User: A histidine sits among greasy and charged side chains on a helical surface of a DNA binding protein from unclassified Caudoviricetes. How does this nanobody meet it?

Target: MSEQTPYPQNRRLADARDDILTVHEFLDWCESQDIVLATPDDRDRLVKISEDTVTLVERSFGIDSAAVEAERRAMLESLRRPA

Starting nanobody: QVQLVESGGGSVQAGGSLRLSCAASGQTSSLKSVGWFRQAPGKEREGVAALFLRYDVPYYADSVKGRFTVSLDNAKNTVYLQMNSLKPEDTALYYCAASTKYSRRGILEDDYDYWGQGTQVTVSA

Predicted starting complex, target first:
């Protein structure tokens, strides 16, 4: 159960990065066509998503973007001494 | 607004190495990629390499693949272009550019919104 790999979220991100980039290219194309992502509100009116696109795409790959950032901060701390 | 400043250009003999730097300042959190372009005298500017910053995915023109390496130092907001096995044909003014888009197909000048001033690389035979 307990797996002690350093920086597991960044590992997942690295493993999926080509697929993640393909999704981002599609979304950039959507934006160029004035196509947006929206979800229905309580009254079935479509509302543009408020979630950041990076967070959304990474979540769809099972990746927690906040955890990626925290791991990167820890990586940086482990490689250098603070001044 | 983003400012890009290149450095590290110079003269070397064929077979030598140089490392170019591109330091970014300003509103850098919106940047998704950094590209390197070059323009030789009398030629059109061409894409050389690019890096997708968050995913650390590099992209290279065929003419430099295996010889050039692009990398990022997050702590310094600096992207590097390591150029090995340089040839006289690599002589050019090298530009750093930055984009707010992910585009893996080609290193296309039109996708880049911010540009540095250029740094000269001269490779003598």
């Amino acid at each position: 159960m307990s797996e002690q790999t350093p920086y597991p979220q960044n590992r997942r991100l690295a493993d999926a990065r080509d697929d993640i980039l393909t999704v981002h290219e599609f979304l950039d194309w959507c934006e160029s066509q004035d196509i947006v992502l929206a979800t229905p509100d309580d009254r079935d009116r479509l509302v543009k998503i408020s979630e950041d696109t990076v967070t959304l795409v990474e979540r769809s790959f099972g990746i927690d973007s906040a955890a990626v950032e925290a791991e990167r901060r820890a990586m940086l701390e482990s490689l250098r001494r603070p001044a | 607004q983003v400012q890009l400043v290149e450095s590290g250009g110079g003269s070397v003999q064929a077979g030598g190495s140089l490392r170019l730097s591109c330091a970014a300042s300003g509103q850098t959190s919106s940047l998704k990629s950094v590209g390197w372009f070059r323009q030789a005298p009398g030629k059109e500017r061409e894409g050389v390499a690019a890096l997708f910053l968050r995913y650390d995915v590099p992209y290279y023109a065929d003419s430099v693949k295996g010889r050039f390496t692009v990398s990022l130092d997050n702590a310094k907001n600096t992207v590097y272009l390591q150029m090995n096995s340089l040839k006289p044909e690599d002589t050019a003014l090298y530009y750093c550019a930055a984009s707010t888009k992910y585009s893996r197909r080609g290193i296309l000048e039109d996708d880049y919104d911010y540009w540095g001033q250029g740094t000269q690389v001269t490779v003598s035979a």

Expert: Every structure and outcome here is computed, not measured. Numbering runs sequentially along each chain, without an antibody scheme.

In the binder's CDR2 loop, Tyr55 nestles against target Leu13, Ile20 and Leu21 and hydrogen-bonds to target Glu58 and that histidine, His24. Binder Arg54 forms salt bridges with target Glu58 and Glu69, while binder Phe52 rests on Leu21. From CDR3, Tyr102 leans on target His24.

User: Does Tyr102→Asn in the binder disrupt association?

Expert: Yes, predicted association is disrupted. No reliable pose emerges, but the small amide probably cannot replace a ring against target His24.

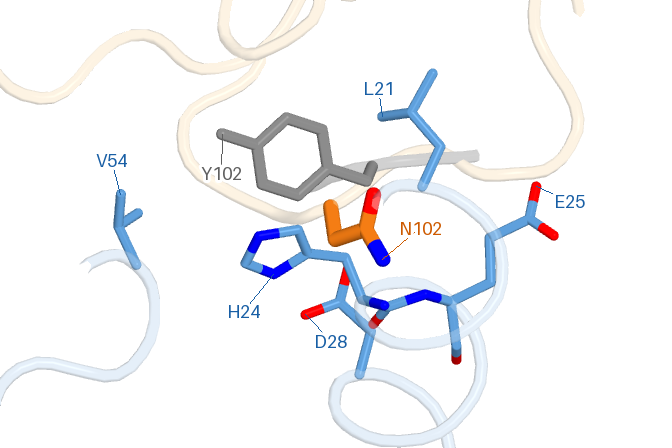
Tyr102→Asn overlaid on the earlier pose near target His24, with the old side chain gray, the new orange and target residues blue. Here and below, any dashes link polar atoms that lie close in one sampled model; some don't hold up in repeat predictions, and the text doesn't count them.

User: Does Phe52→Pro + Arg54→Thr + Tyr55→Val improve binding?

Expert: No, predicted binding declines sharply, with no dependable placement. Two rings and the charge facing the target's glutamates go together, so the blame cannot be divided.

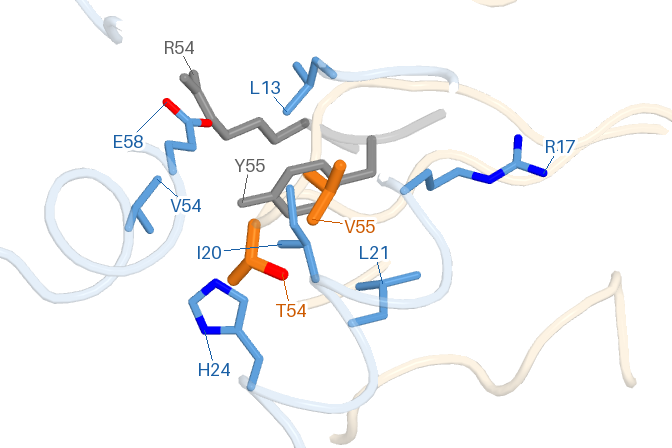
Tyr55→Val and Arg54→Thr near target Leu21, His24 and Glu58.

User: Is binding diminished with Phe52→Ile + Arg54→Trp + Tyr55→Ile?

Expert: Yes, greatly, in the prediction. The pose is again uncertain; hydrophobic bulk presumably cannot stand in for salt bridges and tyrosine's hydrogen bonds.

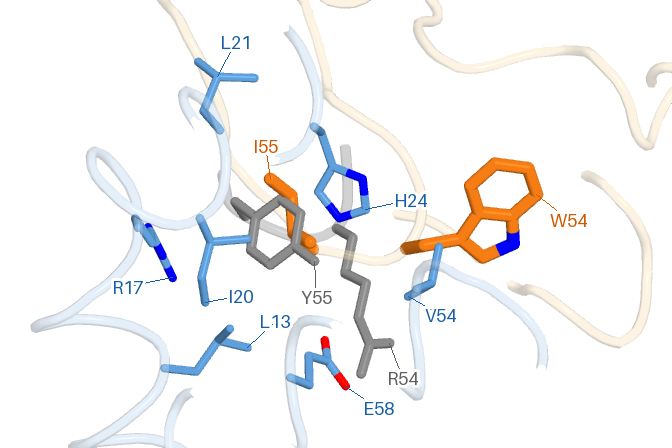
Tyr55→Ile and Arg54→Trp near target Leu21, His24 and Glu58.

User: Is Tyr102→Trp likely to be harmful?

Expert: No, it is predicted to be beneficial, and becomes the working design. Where tyrosine met only target His24, tryptophan also covers Leu21, Glu25 and Asp28, with a hydrogen bond to His24 and a backbone one to Asp28. The broader ring seems to span this helix better.

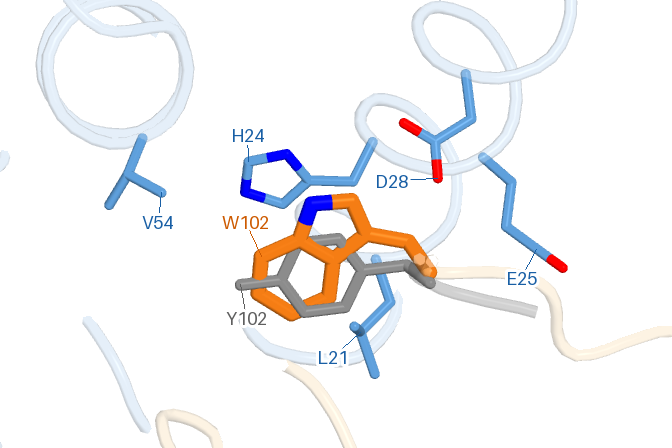
Tyr102→Trp with target Leu21, His24, Glu25 and Asp28.

User: Does Arg54→Tyr + Trp102→Tyr + Ser103→Tyr compromise binding relative to the working design?

Expert: Yes, modelled binding suffers badly. No trustworthy pose remains, though losing arginine's charge and tryptophan's breadth is a plausible cause.

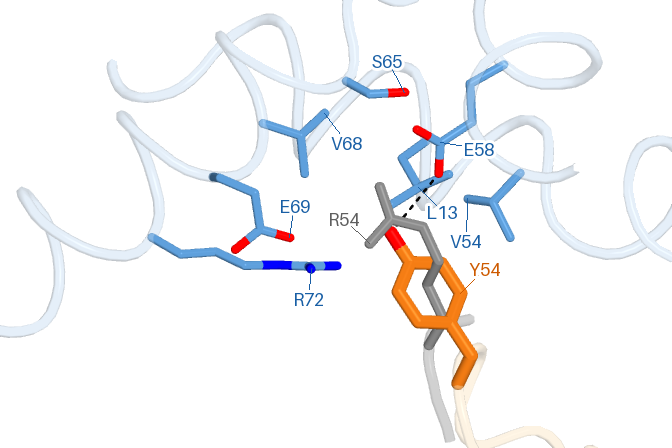
Arg54→Tyr with target Glu58, Glu69 and Arg72.

User: Does Asp111→Asn disrupt association?

Expert: Yes, predicted association weakens. Neither residue at this CDR3 position steadily touches the target. Binder Tyr55 loses its backbone hydrogen bond to target Arg17, but the contacts do not show why.

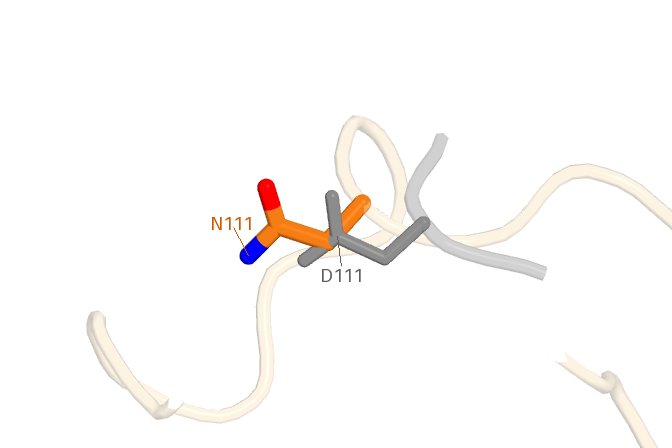
Asp111→Asn, with no target residue near enough to draw.

User: Does Leu31→Ile + Phe52→Ile + Lys101→Arg improve on the working design?

Expert: Yes, predicted binding improves, and all three replacements carry forward. Binder position 31, in CDR1, still has no stable contact, 52 still rests on target Leu21, and 101 still grazes target Asp28. The contacts leave the gain unexplained.

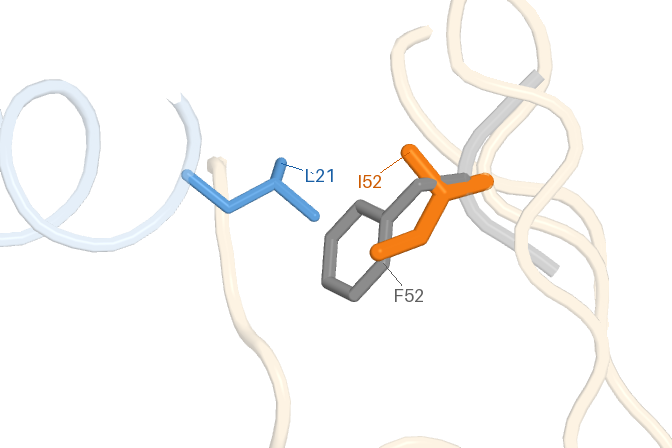
Phe52→Ile beside target Leu21.

User: Is binding diminished with Val57→Glu + Arg101→Lys + Arg104→Thr?

Expert: Yes, computed binding is much diminished. Binder Arg104, in CDR3, hydrogen-bonds to target Thr22 and the Asp18 backbone and pairs with Glu25; threonine keeps none of this, which probably matters. Binder Glu57 gains a salt bridge to target Arg17 but approaches the like-charged Asp18.

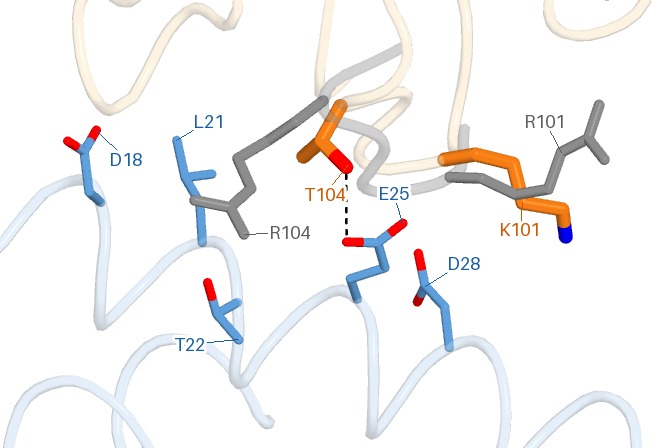
Arg104→Thr and Arg101→Lys with target Asp18, Thr22, Glu25 and Asp28.

User: Is Arg54→Ser + Arg101→Thr + Trp102→Phe likely to be harmful?

Expert: Yes, it is predicted to be very harmful, leaving no credible pose. Serine cannot form salt bridges and phenylalanine lacks tryptophan's hydrogen-bond donor; either could contribute.

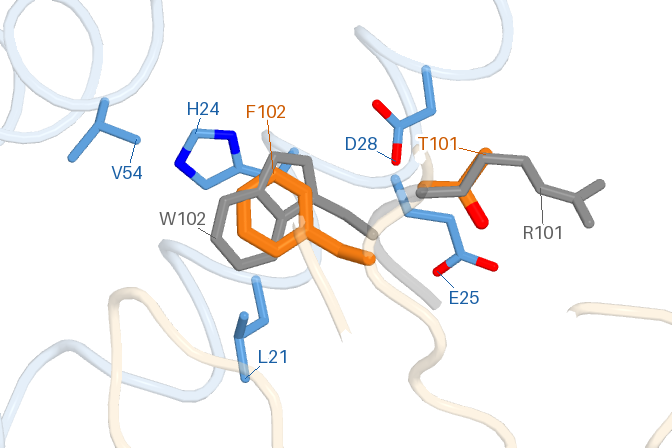
Trp102→Phe and Arg101→Thr near target His24 and Asp28.

User: Does Lys32→Arg + Gly106→Ala + Ile107→Leu compromise binding?

Expert: No, it is a predicted improvement, and all three join the working design. Binder Arg32 only brushes target Val54, the two CDR3 positions make no lasting contact, and binder Arg104 loses its packing against target Glu25. Alanine might stiffen the loop, but this round isolates no cause.

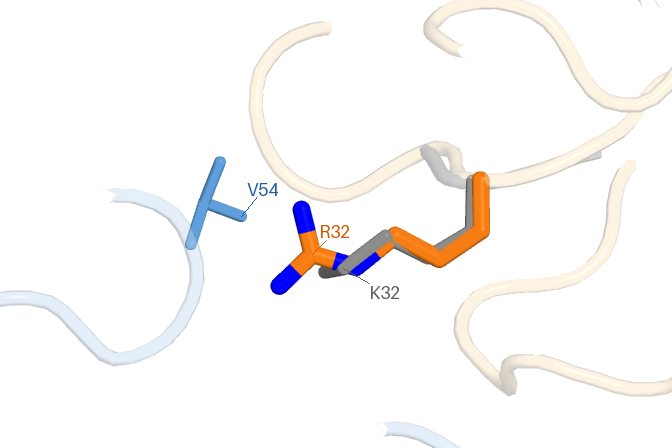
Lys32→Arg beside target Val54.

User: Does Arg54→Lys + Tyr55→Val + Ser103→Glu disrupt association?

Expert: Yes, severely, according to the model, which finds no reliable pose. Valine lacks tyrosine's reach and hydroxyl, and the new glutamate may be repelled by target Glu25.

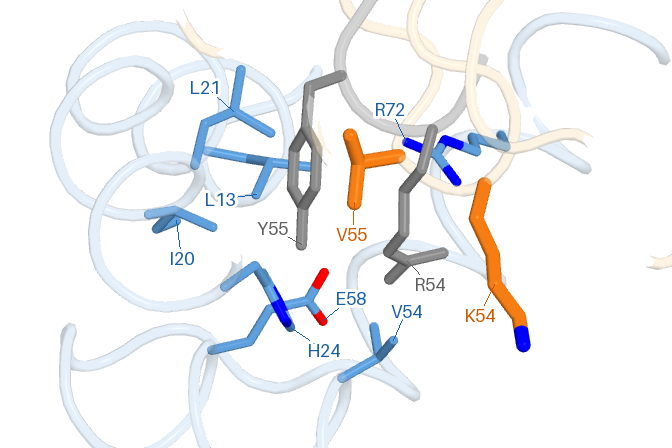
Tyr55→Val and Arg54→Lys with target Leu21, His24 and Glu58.

User: Does Arg54→Lys alone improve binding?

Expert: No, predicted binding declines steeply. Lysine keeps the salt bridge to target Glu58 but loses Glu69, the packing on Val54 and a backbone hydrogen bond to Arg72. Charge alone appears insufficient: arginine's longer, forked side chain can engage both glutamates.

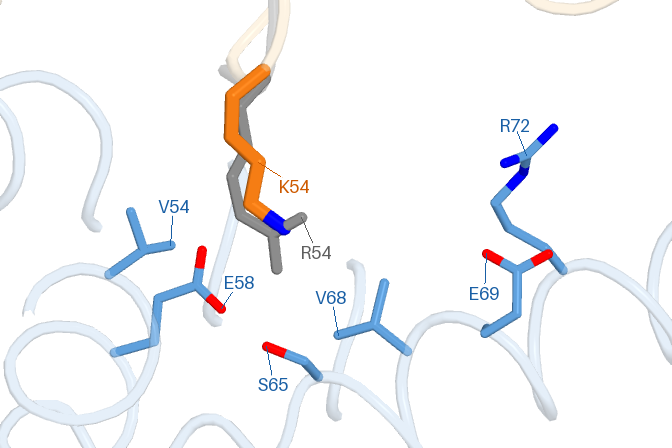
Arg54→Lys with target Val54, Glu58, Glu69 and Arg72.

User: Is binding diminished with Arg54→Tyr + Arg101→Lys + Trp102→Tyr?

Expert: Yes, expected binding falls a long way. Binder Tyr54 hydrogen-bonds to target Glu58, but both salt bridges vanish and binder Tyr55 loses hold of that glutamate. Binder Tyr102 also gives up target Val54 and the hydrogen bond to His24.

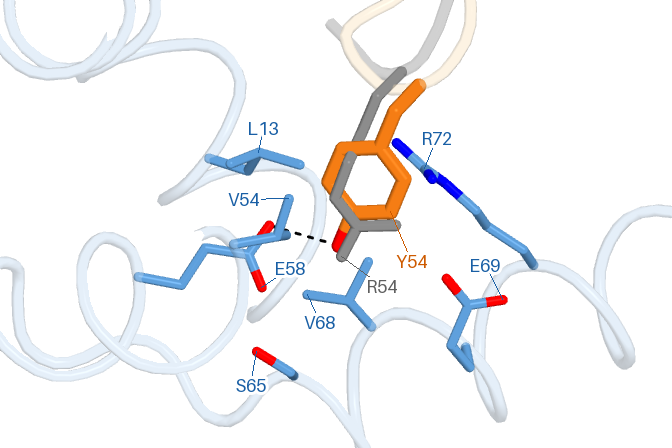
Arg54→Tyr among target Val54, Glu58, Glu69 and Arg72.

User: Is Ile52→Trp + Asp56→Glu + Trp102→Asn likely to be harmful?

Expert: Yes, the predicted harm is large. The pose shifts: binder Trp52 meets target His24, which binder Tyr55 and position 102 both leave, the latter now hydrogen-bonding to target Asp52. Binder position 56 keeps its backbone bond to target Arg17. The bulky newcomer may displace Tyr55.

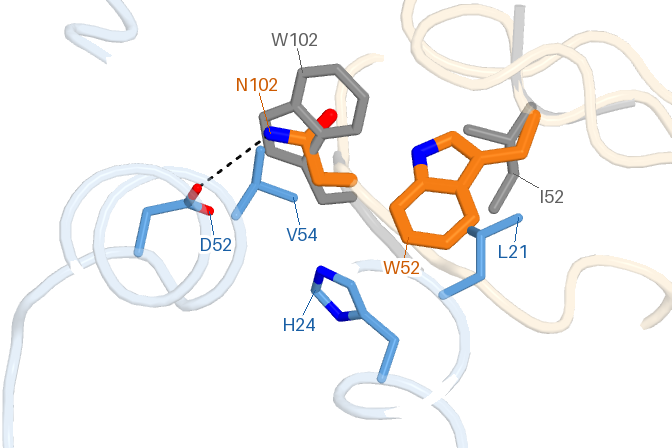
Trp102→Asn and Ile52→Trp near target His24 and Asp52, with the old binder overlaid on the new pose.

User: Does Val57→Gln + Trp102→Arg + Arg104→Lys compromise binding?

Expert: Yes, predicted binding is heavily compromised. Binder Gln57 hydrogen-bonds to target Arg17 and binder Arg102 pairs with target Asp28. However, positions 102 and 104 both leave target Leu21, and lysine drops the bonds to Asp18, Thr22 and Glu25. The new polar contacts apparently cannot compensate.

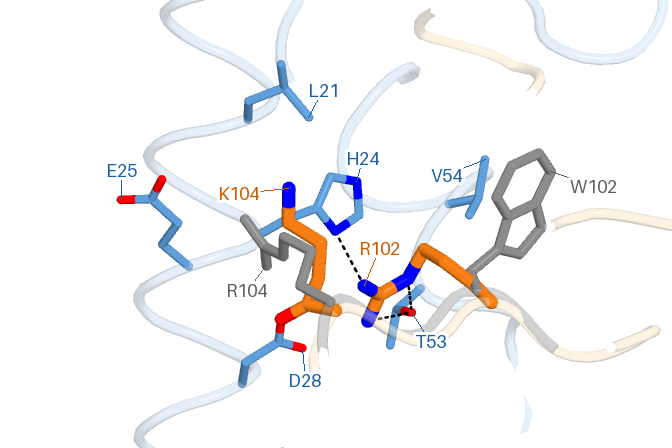
Trp102→Arg and Arg104→Lys near target His24, Glu25 and Asp28, with the old binder overlaid on the new pose.

User: Does Trp102→Tyr + Ser103→Tyr + Ala106→Gly disrupt association?

Expert: Yes, modelled association is weaker. Binder Tyr102 touches only target Asp28, while binder Tyr103 takes over target His24 and Val54. Binder Arg104 loses its hydrogen bonds to target Asp18 and Thr22, and a new salt bridge from binder Arg105 to Asp18 seems not to repay the losses.

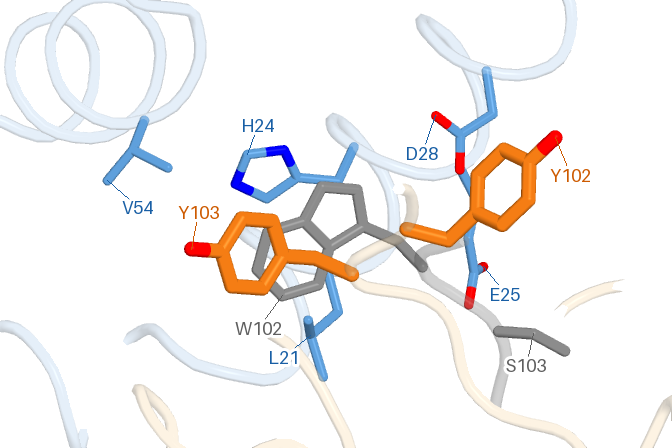
Trp102→Tyr and Ser103→Tyr with target His24, Asp28 and Val54.

User: Does Arg104→Tyr improve binding?

Expert: No, predicted binding drops sharply. Tyrosine lies against target Glu25 and Asp28, without arginine's salt bridge or its bonds to Asp18 and Thr22. Binder Tyr55 also loses target His24, suggesting that Arg104 helps seat the wider interface.

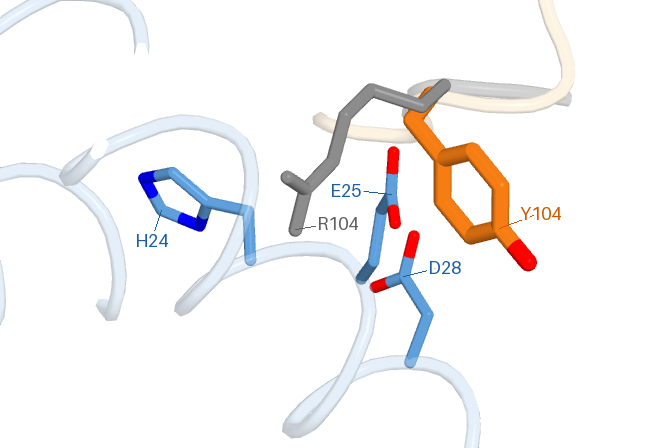
Arg104→Tyr near target His24, Glu25 and Asp28, with the old binder overlaid on the new pose.

User: Is binding diminished with Val57→Trp?

Expert: Yes, strongly, in the prediction. Valine touches target Arg17, and tryptophan adds Leu13 and Leu21. Yet binder Ile52 loses target Leu21, and binder Tyr55 its backbone bond to Arg17, so the large ring probably crowds its neighbours.

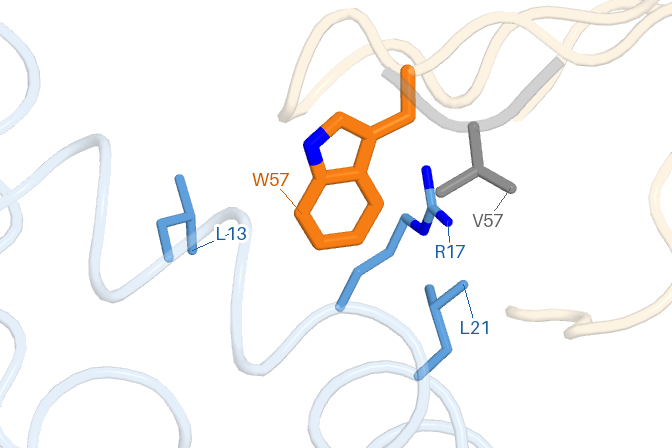
Val57→Trp with target Leu13, Arg17 and Leu21.

User: Is Ile52→Phe + Asp56→Ser + Val57→Thr likely to be harmful?

Expert: Yes, it is expected to harm binding. Binder positions 52 and 56 keep their contacts, while 57 moves from target Arg17 to Leu21. Removing a negative charge near Arg17 might matter, but these small contact changes settle little.

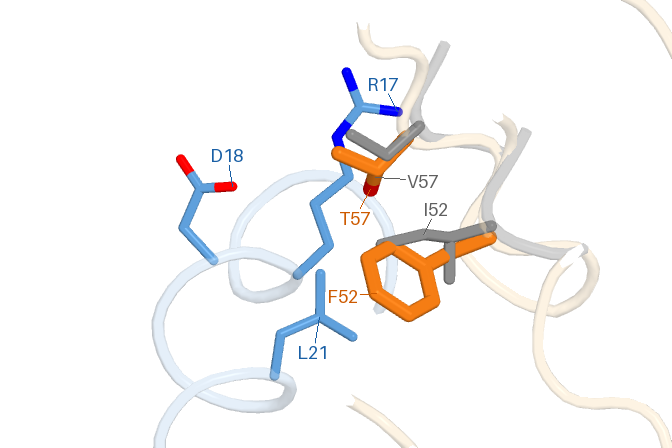
Val57→Thr and Ile52→Phe near target Arg17, Asp18 and Leu21.

User: Which design comes out best overall?

Expert: The one carrying Leu31→Ile + Lys32→Arg + Phe52→Ile + Lys101→Arg + Tyr102→Trp + Gly106→Ala + Ile107→Leu. Its predicted binding is far better than the starting nanobody's, and its interface is modelled with confidence.

Final sequence: QVQLVESGGGSVQAGGSLRLSCAASGQTSSIRSVGWFRQAPGKEREGVAALILRYDVPYYADSVKGRFTVSLDNAKNTVYLQMNSLKPEDTALYYCAASTRWSRRALLEDDYDYWGQGTQVTVSA

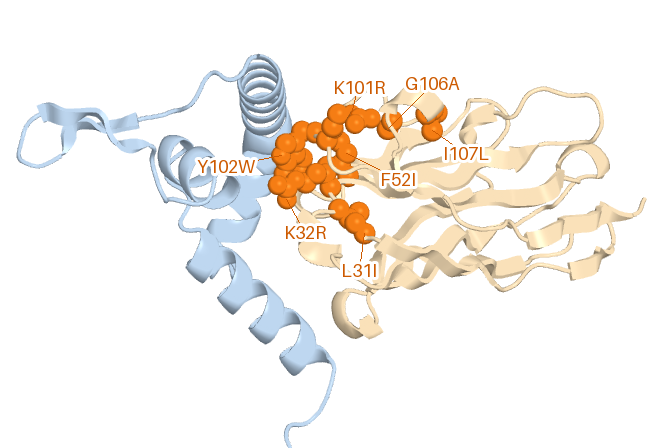
The final complex, with the target pale blue, the binder pale orange and side chains that differ from the start as orange spheres.

User: What does this target want from a binder?

Expert: The predictions favor two aromatic residues around target Leu21 and His24, flanked by two arginines. Binder Trp102 supplies a broad ring with a hydrogen-bond donor. Binder Tyr55 combines packing with bonds to target His24 and Glu58, although it is never replaced alone. Binder Arg54 bridges target Glu58 and Glu69, and binder Arg104 ties together target Asp18, Thr22 and Glu25.

Beside these, modest hydrophobic residues suit binder positions 52 and 57, though the evidence for Ile52 comes only from combined replacements. The predictions disfavor lysine at binder position 54, tyrosine at 104, asparagine at 102 or 111, and tryptophan at 57. Added contacts seem worth little when they cost the existing ones.